The starting design was an antibody Fv of 233 residues, modelled against ribose 1,5-bisphosphate phosphokinase PhnN from Alphaproteobacteria. All structures and binding effects here were computed predictions, not experimental findings.

Target sequence: MQADNKPGGCFVAVVGPSGAGKDTIMDAARVALANDTRFHFVRRIITRPQMPGTEDHDSLDEAAFAKAAGEGAFALHWQAHGLSYGLPKSLDNEIADGTVVIANVSRRVLGDIRRLYAERSVVIISARPEVLAERLASRGRESREEIALRLAREVSFDDGADDVVIIDNSGEVAASTEAFLKHLQEMSVKTIA

Starting design: VH: QVQLVQSGAEVKKPGASVKVSCKASGYTFTDYNINWMRQAPGQGLEWMGWIRPDDGETTYADKFQGRVTFTLDTSISTAYMELSRLRSDDTAVYYCARDMWLGPTAFLDYWGQGTLVTVSS VL: DVVMTQSPLSLPVTLGQPASISCRSSQSRLEGGKVIIVHWYLQKPGQSPQLLIYLNKMRNSGVPDRFSGSGSGTDFTLKISRVEAEDVGVYYCMQSFEGLFTFGQGTKLEIK

Modelled complex:
Amino acid sequence: MQADNKPGGCFVAVVGPSGAGKDTIMDAARVALANDTRFHFVRRIITRPQMPGTEDHDSLDEAAFAKAAGEGAFALHWQAHGLSYGLPKSLDNEIADGTVVIANVSRRVLGDIRRLYAERSVVIISARPEVLAERLASRGRESREEIALRLAREVSFDDGADDVVIIDNSGEVAASTEAFLKHLQEMSVKTIA
Amino acid sequence: QVQLVQSGAEVKKPGASVKVSCKASGYTFTDYNINWMRQAPGQGLEWMGWIRPDDGETTYADKFQGRVTFTLDTSISTAYMELSRLRSDDTAVYYCARDMWLGPTAFLDYWGQGTLVTVSS
Amino acid sequence: DVVMTQSPLSLPVTLGQPASISCRSSQSRLEGGKVIIVHWYLQKPGQSPQLLIYLNKMRNSGVPDRFSGSGSGTDFTLKISRVEAEDVGVYYCMQSFEGLFTFGQGTKLEIK
């Protein structure tokens, strides 16, 4: 009955604009699934110090990052905003063992993810522009002009691909978190090939 | 709007049973578990158990095992809690609450208004 | 057999001052690296309980940002940075673990 059933994992790529609440939803989902070994929220390795109240990550200086990259330590790595980011190579083994891995990534690596991971999902966490602007302004880290420039240059994360799921976080975070968790649980189900 | 509306107050004698209803609206009833809690006068909250509406599975807190039964009528989006062999220390306000569906961890995001059950001789 | 112990049980506070409520689980050793997840509820006088904080630190819709939750392991904390008159009531932590729920005893917050 299950003779040819091989459980497989998948890669869930989470992308979204600054201010959408991506880290908040991912952290809520990580806590909700903390006791469920079918899921692993992969921590990014970053070339800057960890900031309090932000995403949970390891950090390396630039030389150590470059050395690790040259030694094949990362399944994926990219650069954004003057920093380098990497996902540990060990995530490939987790996927092979049937784990759904979830990672916050740059949209720049979606092409690589689609080439490397046949079983995958792209989750876009977004919000209406006025909500994004309000959230970004309340942080106090960017000027009004920087916010306006970023919003004006925003290219849609939704490229129409069939692996895209959109989570709108303009309203209640609990509802957005529920939608995200339902999607993750759907990804944990495998069919017989 | 999500809403849970419970049946009215009841006065019972020791040894009797009581059945409290909890009618849900504003969401897909079968997507969320219903939990039952109680609160004796001047006391804290006590969890009694939950029922899962998609398959009717129940979990009862050990203290109530054997005296409490949870049931559903999904055609009218209503959950029921029946407590048998009532004692005076079962006098309490009984609450239903919906839990957000998250697998083995859940939280109670919407509560009913409560139903006072008084057990006196 | 799991007990959630809240401290303090009675919390008189001056308006505008901070308040802190702790909650400790008796669940001391967790098989397979499992963790405890805690939610917080407020029961205002004459009302049903209402969800304040879920998943240790997430504020429910409509909850002011003066409320924050924190903690891990077996020790969890609810903080109110500046107490207002509407915050009066009884605060409960609730552990959710493997499909079972356990409430703490409650902390009655009053304005002195």

Binder residues are marked HC (heavy chain) or LC (light chain), and are numbered sequentially along each chain rather than by an antibody scheme.

The Fv sat across two helical stretches of the target. In CDR-L2, LC L55 and M58 covered a patch formed by target T24, A28, V31 and A32, while LC K57 made a salt bridge with target D27. CDR-L1 met target V31 and the loop residue N35. Along the other stretch, LC S61 and Y54 hydrogen-bonded to target E172 and the A174 backbone, respectively. HC Y32 hydrogen-bonded to target E178, and CDR-H3 lay against target E178, L181, K182 and Q185, also reaching A32.

## Variant 1: HC 101 and LC 55

Following W to Y at HC position 101 and L to M at LC position 55, the binder was predicted to bind far more weakly than the starting design. HC W101 had rested against target K182 and Q185, and LC L55 against target A28, V31 and A32. The variant could not be placed reliably, so neither change could be singled out. Both were dropped.

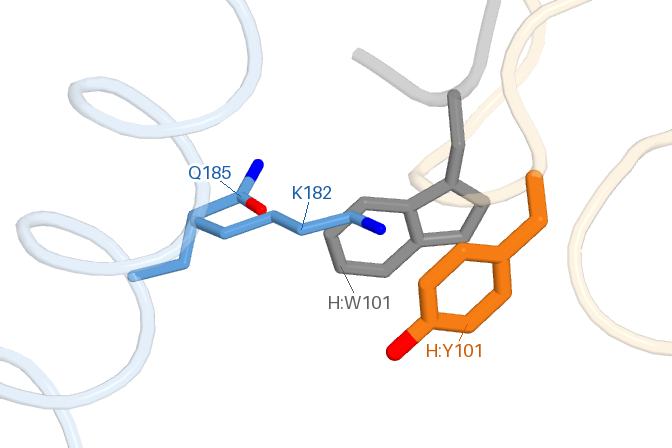
W to Y at HC position 101, overlaid on the earlier pose, with the old side chain gray, the new one orange and target K182 and Q185 blue. Throughout, dashed lines are the polar contacts of just the one model drawn; the discussion ignores those that don't recur across predictions.

## Variant 2: HC 32 and 101

The binder bearing Y to K at HC position 32 and W to L at HC position 101 outperformed the starting design in the predictions. In CDR-H1, HC K32 replaced the tyrosine's hydrogen bond and packing with a salt bridge to the same target residue, E178. HC L101 lay against target L181 instead of K182 and Q185. Charge pairing was a plausible source of the gain, though this variant did not separate the changes. Both were carried forward.

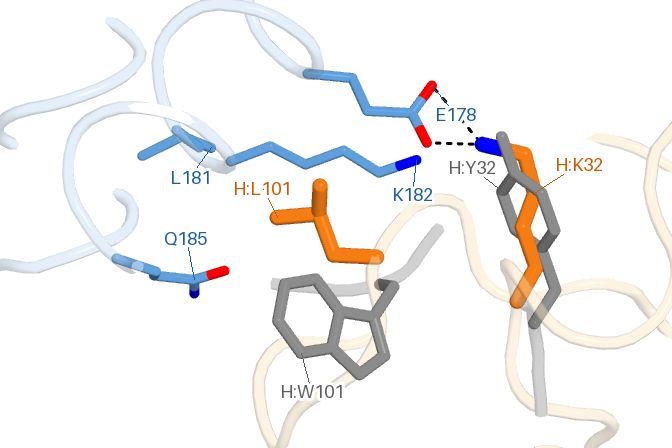
Y to K at HC position 32 and W to L at HC position 101, with target E178, L181, K182 and Q185.

## Variant 3: HC 100

Assessed for target binding, the variant with M to E at HC position 100 was predicted to roughly match the best design so far. In CDR-H3, packing against target A174 and E178 gave way to a negative charge near E178. HC L102 gained contact with target T177 and E178, perhaps offsetting the repulsion, while LC S61 lost its packing against target E172. The change was not kept.

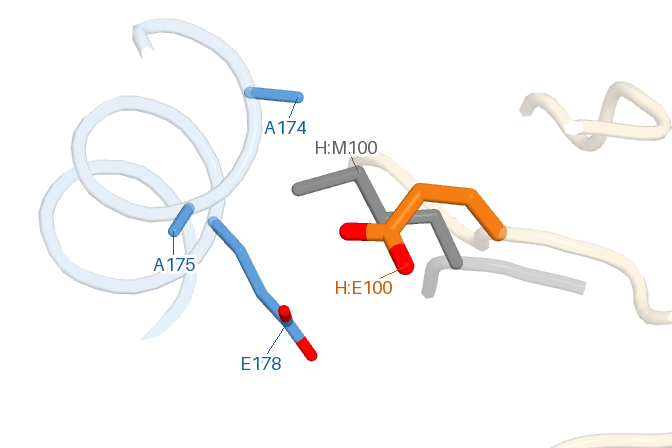
M to E at HC position 100, with target A174, A175 and E178.

## Variant 4: HC 32 and LC 56

K to R at HC position 32 with N to Q at LC position 56 was flagged for a large predicted affinity loss. HC R32 kept the salt bridge to target E178, and LC Q56 only grazed target V31, as the asparagine had. Elsewhere, LC Y54 lost its hydrogen bond to the target A174 backbone. These small differences did not readily explain the size of the loss. Neither change was kept.

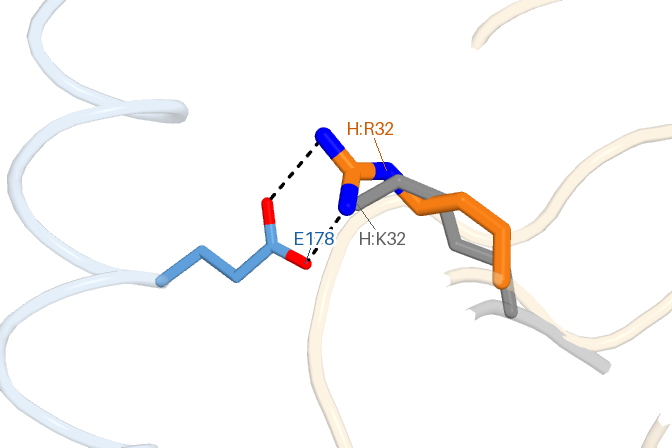
K to R at HC position 32, with target E178.

## Variant 5: HC 101 and LC 57

The binder bearing L to W at HC position 101 and K to P at LC position 57 was expected to stick far worse than the best design so far. Previously, HC L101 had touched target L181 and LC K57 had paired with target D27. No dependable pose emerged for the variant. Proline cannot form that salt bridge and might have distorted CDR-L2, but its effect was not isolated. Both changes were discarded.

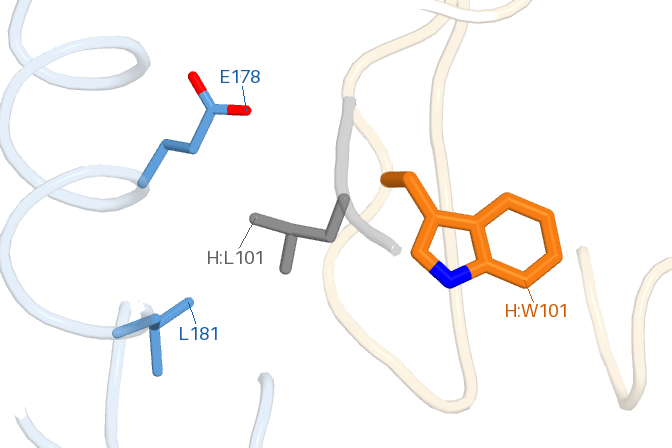
L to W at HC position 101, with target E178 and L181.

## Variant 6: HC 101 and 102

With L to V at HC position 101 and L to H at HC position 102, predicted affinity fell. The shorter HC V101 lost the contact with target L181 and found no lasting replacement. HC L102 had lacked a steady partner in the best design so far, and the histidine only brushed target Q185. Reduced hydrophobic packing may have contributed. Both leucines stayed.

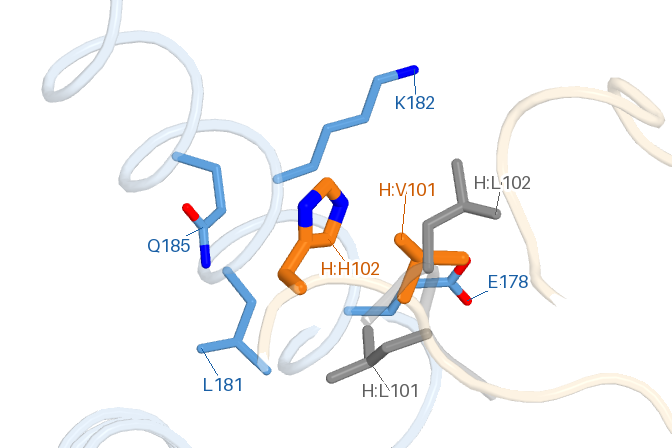
L to V at HC position 101 and L to H at HC position 102, with target E178, L181, K182 and Q185.

## Variant 7: LC 35

Following V to I at LC position 35, the binder was predicted to bind about as strongly as before. Either residue at this CDR-L1 position touched target A34 and made a backbone hydrogen bond to target N35. The extra carbon apparently added little, and valine was retained.

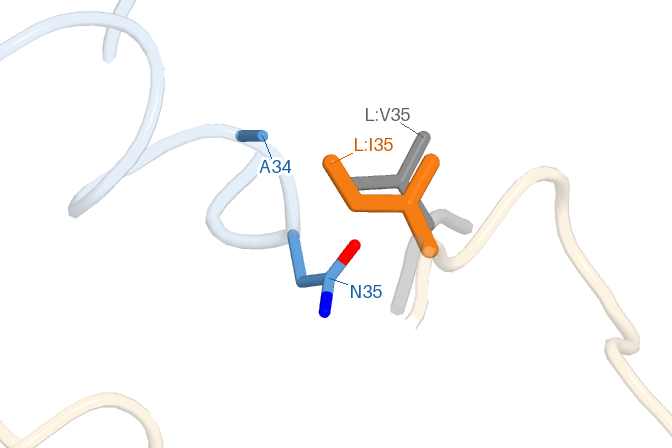
V to I at LC position 35, with target A34 and N35.

## Variant 8: HC 100 and 105

The binder bearing M to P at HC position 100 and T to R at HC position 105 underperformed the best design so far by a wide predicted margin. HC P100 scarcely reached target E178, whereas methionine had covered both A174 and E178. HC R105 lay against target A32 and N35 but lacked threonine's hydrogen bond to the A32 backbone. Either loss, or proline's constraint on CDR-H3, could have mattered. Both changes were dropped.

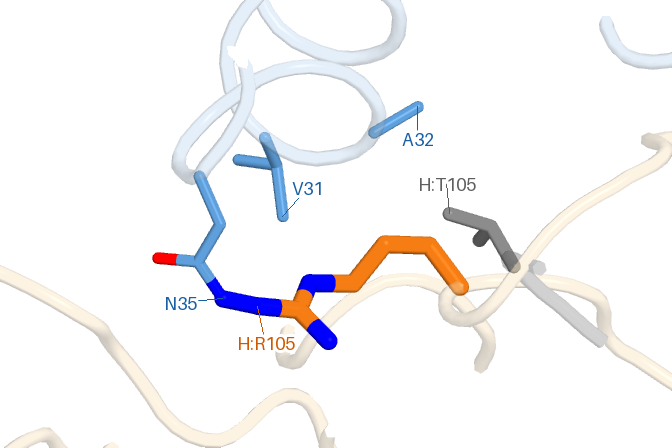
T to R at HC position 105, with target V31, A32 and N35.

## Variant 9: LC 54

When binding was computed for Y to V at LC position 54, the variant bound far less strongly than the best design so far. This framework tyrosine had rested on target A174 and hydrogen-bonded to its backbone. The variant had no reliable pose, but valine, short and without a hydroxyl, probably could not fill the same space. Tyrosine stayed.

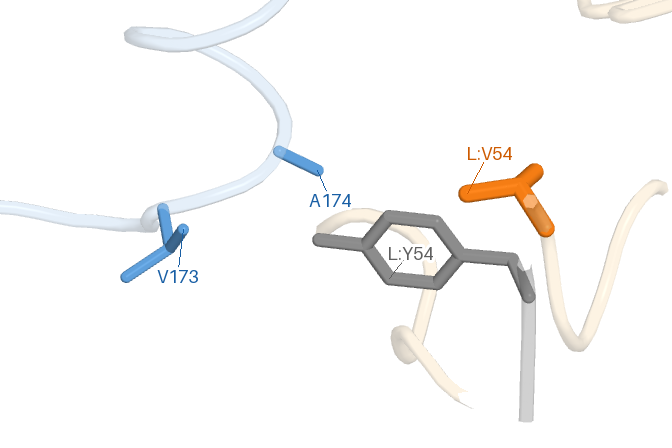
Y to V at LC position 54, with target V173 and A174.

## Variant 10: LC 58

M to F at LC position 58 was flagged for a predicted affinity gain. In the best design so far, methionine had contacted only target A28, whereas LC F58 spanned target T24, D27 and A28. The broad, rigid ring probably covered this helix face better, with the small alanine leaving it room. The change was carried forward.

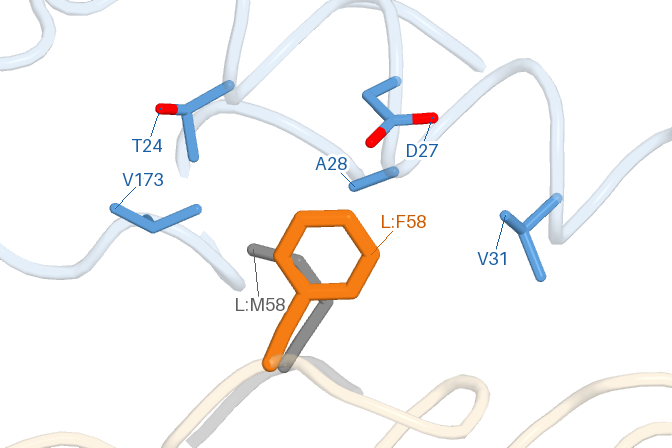
M to F at LC position 58, with target T24, D27, A28, V31 and V173.

## Variant 11: HC 101

The binder bearing L to W at HC position 101 was predicted to stick better than the best design so far. Its own contacts did not explain this: leucine had lain against target E178 and L181, while tryptophan only skimmed E178. The interface may have settled differently, since HC L102 gained target T177, LC V35 gained target A34, and LC I37 moved from target V31 to A32.

Tryptophan was kept. Although the background differed, this result pointed to HC K32 for the gain in variant 2 and LC P57 for the loss in variant 5.

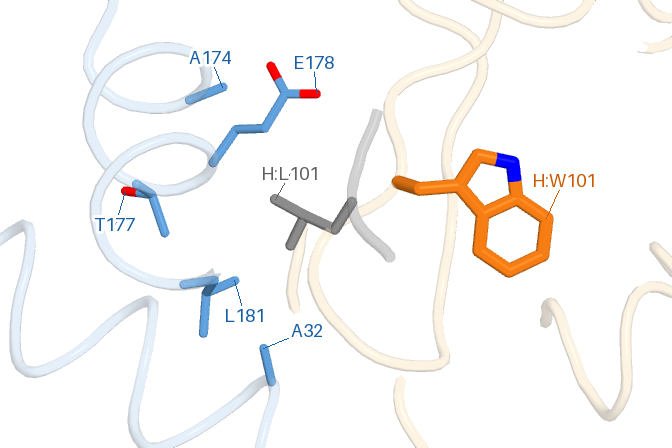
L to W at HC position 101, with target A32, A174, T177, E178 and L181.

## Variant 12: HC 100

With M to F at HC position 100, modelled affinity stayed about where it was. The ring kept contact with target E178 and added A174, while LC V35 lost target A34. These shifts may have cancelled out, and methionine was retained.

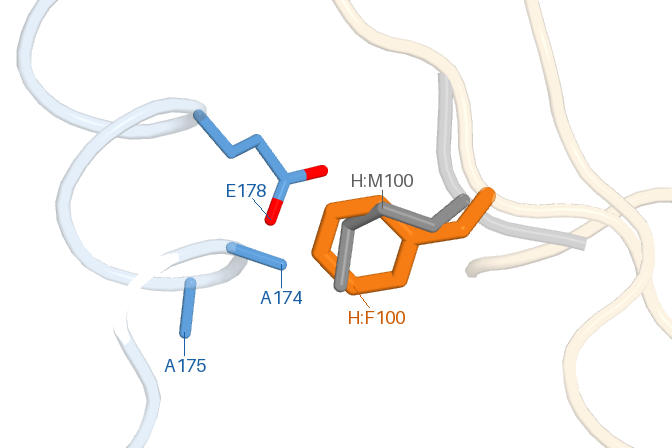
M to F at HC position 100, with target A174, A175 and E178.

## Variant 13: LC 54 and 55

Following Y to P at LC position 54 and L to F at LC position 55, predicted binding was far weaker, and the pose was uncertain. Proline removed the ring that had rested on target A174, and phenylalanine may have crowded leucine's place against target A28, V31 and A32. Given variant 9, losing the tyrosine could have been enough. Neither change was kept.

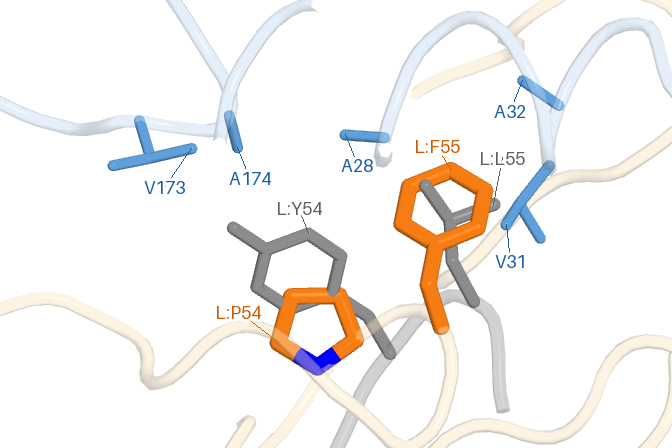
Y to P at LC position 54 and L to F at LC position 55, with target A28, V31, A32, V173 and A174.

## Variant 14: LC 57 and 60

The binder bearing K to L at LC position 57 and N to D at LC position 60 greatly underperformed the best design so far in the predictions. LC K57 had paired with target D27, despite the nearby positive charge of target R30. Leucine made no stable contact, nor did either residue at LC position 60. LC V35 and I37 also lost their packing against target A34 and A32, respectively. The missing salt bridge was a likely cause, though not isolated. Both changes were dropped.

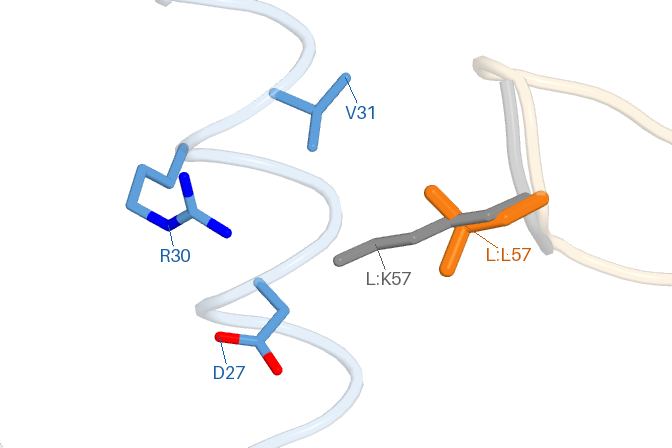
K to L at LC position 57, with target D27, R30 and V31.

## The resulting design

Variant 11 was the best overall, predicted to bind far better than the start. Its modelled interface was confident, and it differed only by Y to K at HC position 32 and M to F at LC position 58.

Final design: VH: QVQLVQSGAEVKKPGASVKVSCKASGYTFTDKNINWMRQAPGQGLEWMGWIRPDDGETTYADKFQGRVTFTLDTSISTAYMELSRLRSDDTAVYYCARDMWLGPTAFLDYWGQGTLVTVSS VL: DVVMTQSPLSLPVTLGQPASISCRSSQSRLEGGKVIIVHWYLQKPGQSPQLLIYLNKFRNSGVPDRFSGSGSGTDFTLKISRVEAEDVGVYYCMQSFEGLFTFGQGTKLEIK

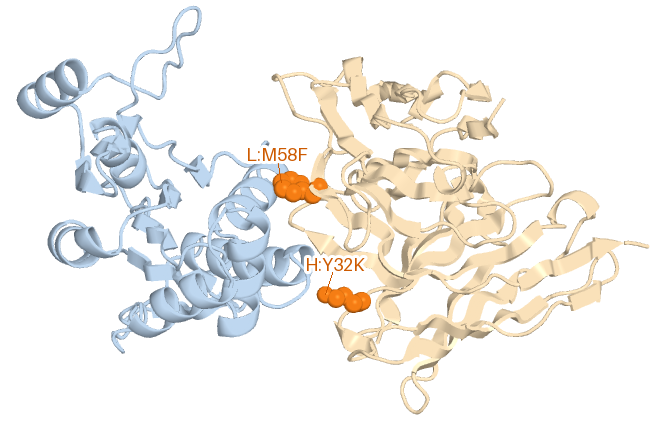
The whole final complex, with the target pale blue, the binder pale orange and side chains that differ from the start as orange spheres.

## What the predictions favored

The predictions favored lysines facing the target's acidic residues: HC K32 at target E178 and LC K57 at target D27. They also favored broad nonpolar cover of the helices, with LC F58 over target T24, D27 and A28, LC L55 over target A28, V31 and A32, and LC Y54 on target A174. Tryptophan was preferred to leucine at HC position 101 despite little direct contact. HC position 100 tolerated M, E or F, and LC position 35 tolerated V or I.

The clearest change to avoid was shrinking LC Y54 to valine. Variants that removed LC K57, replaced LC L55, introduced proline at the interface or put arginine at HC position 32 also fared far worse in the predictions, although each carried a second change that could have shared the blame.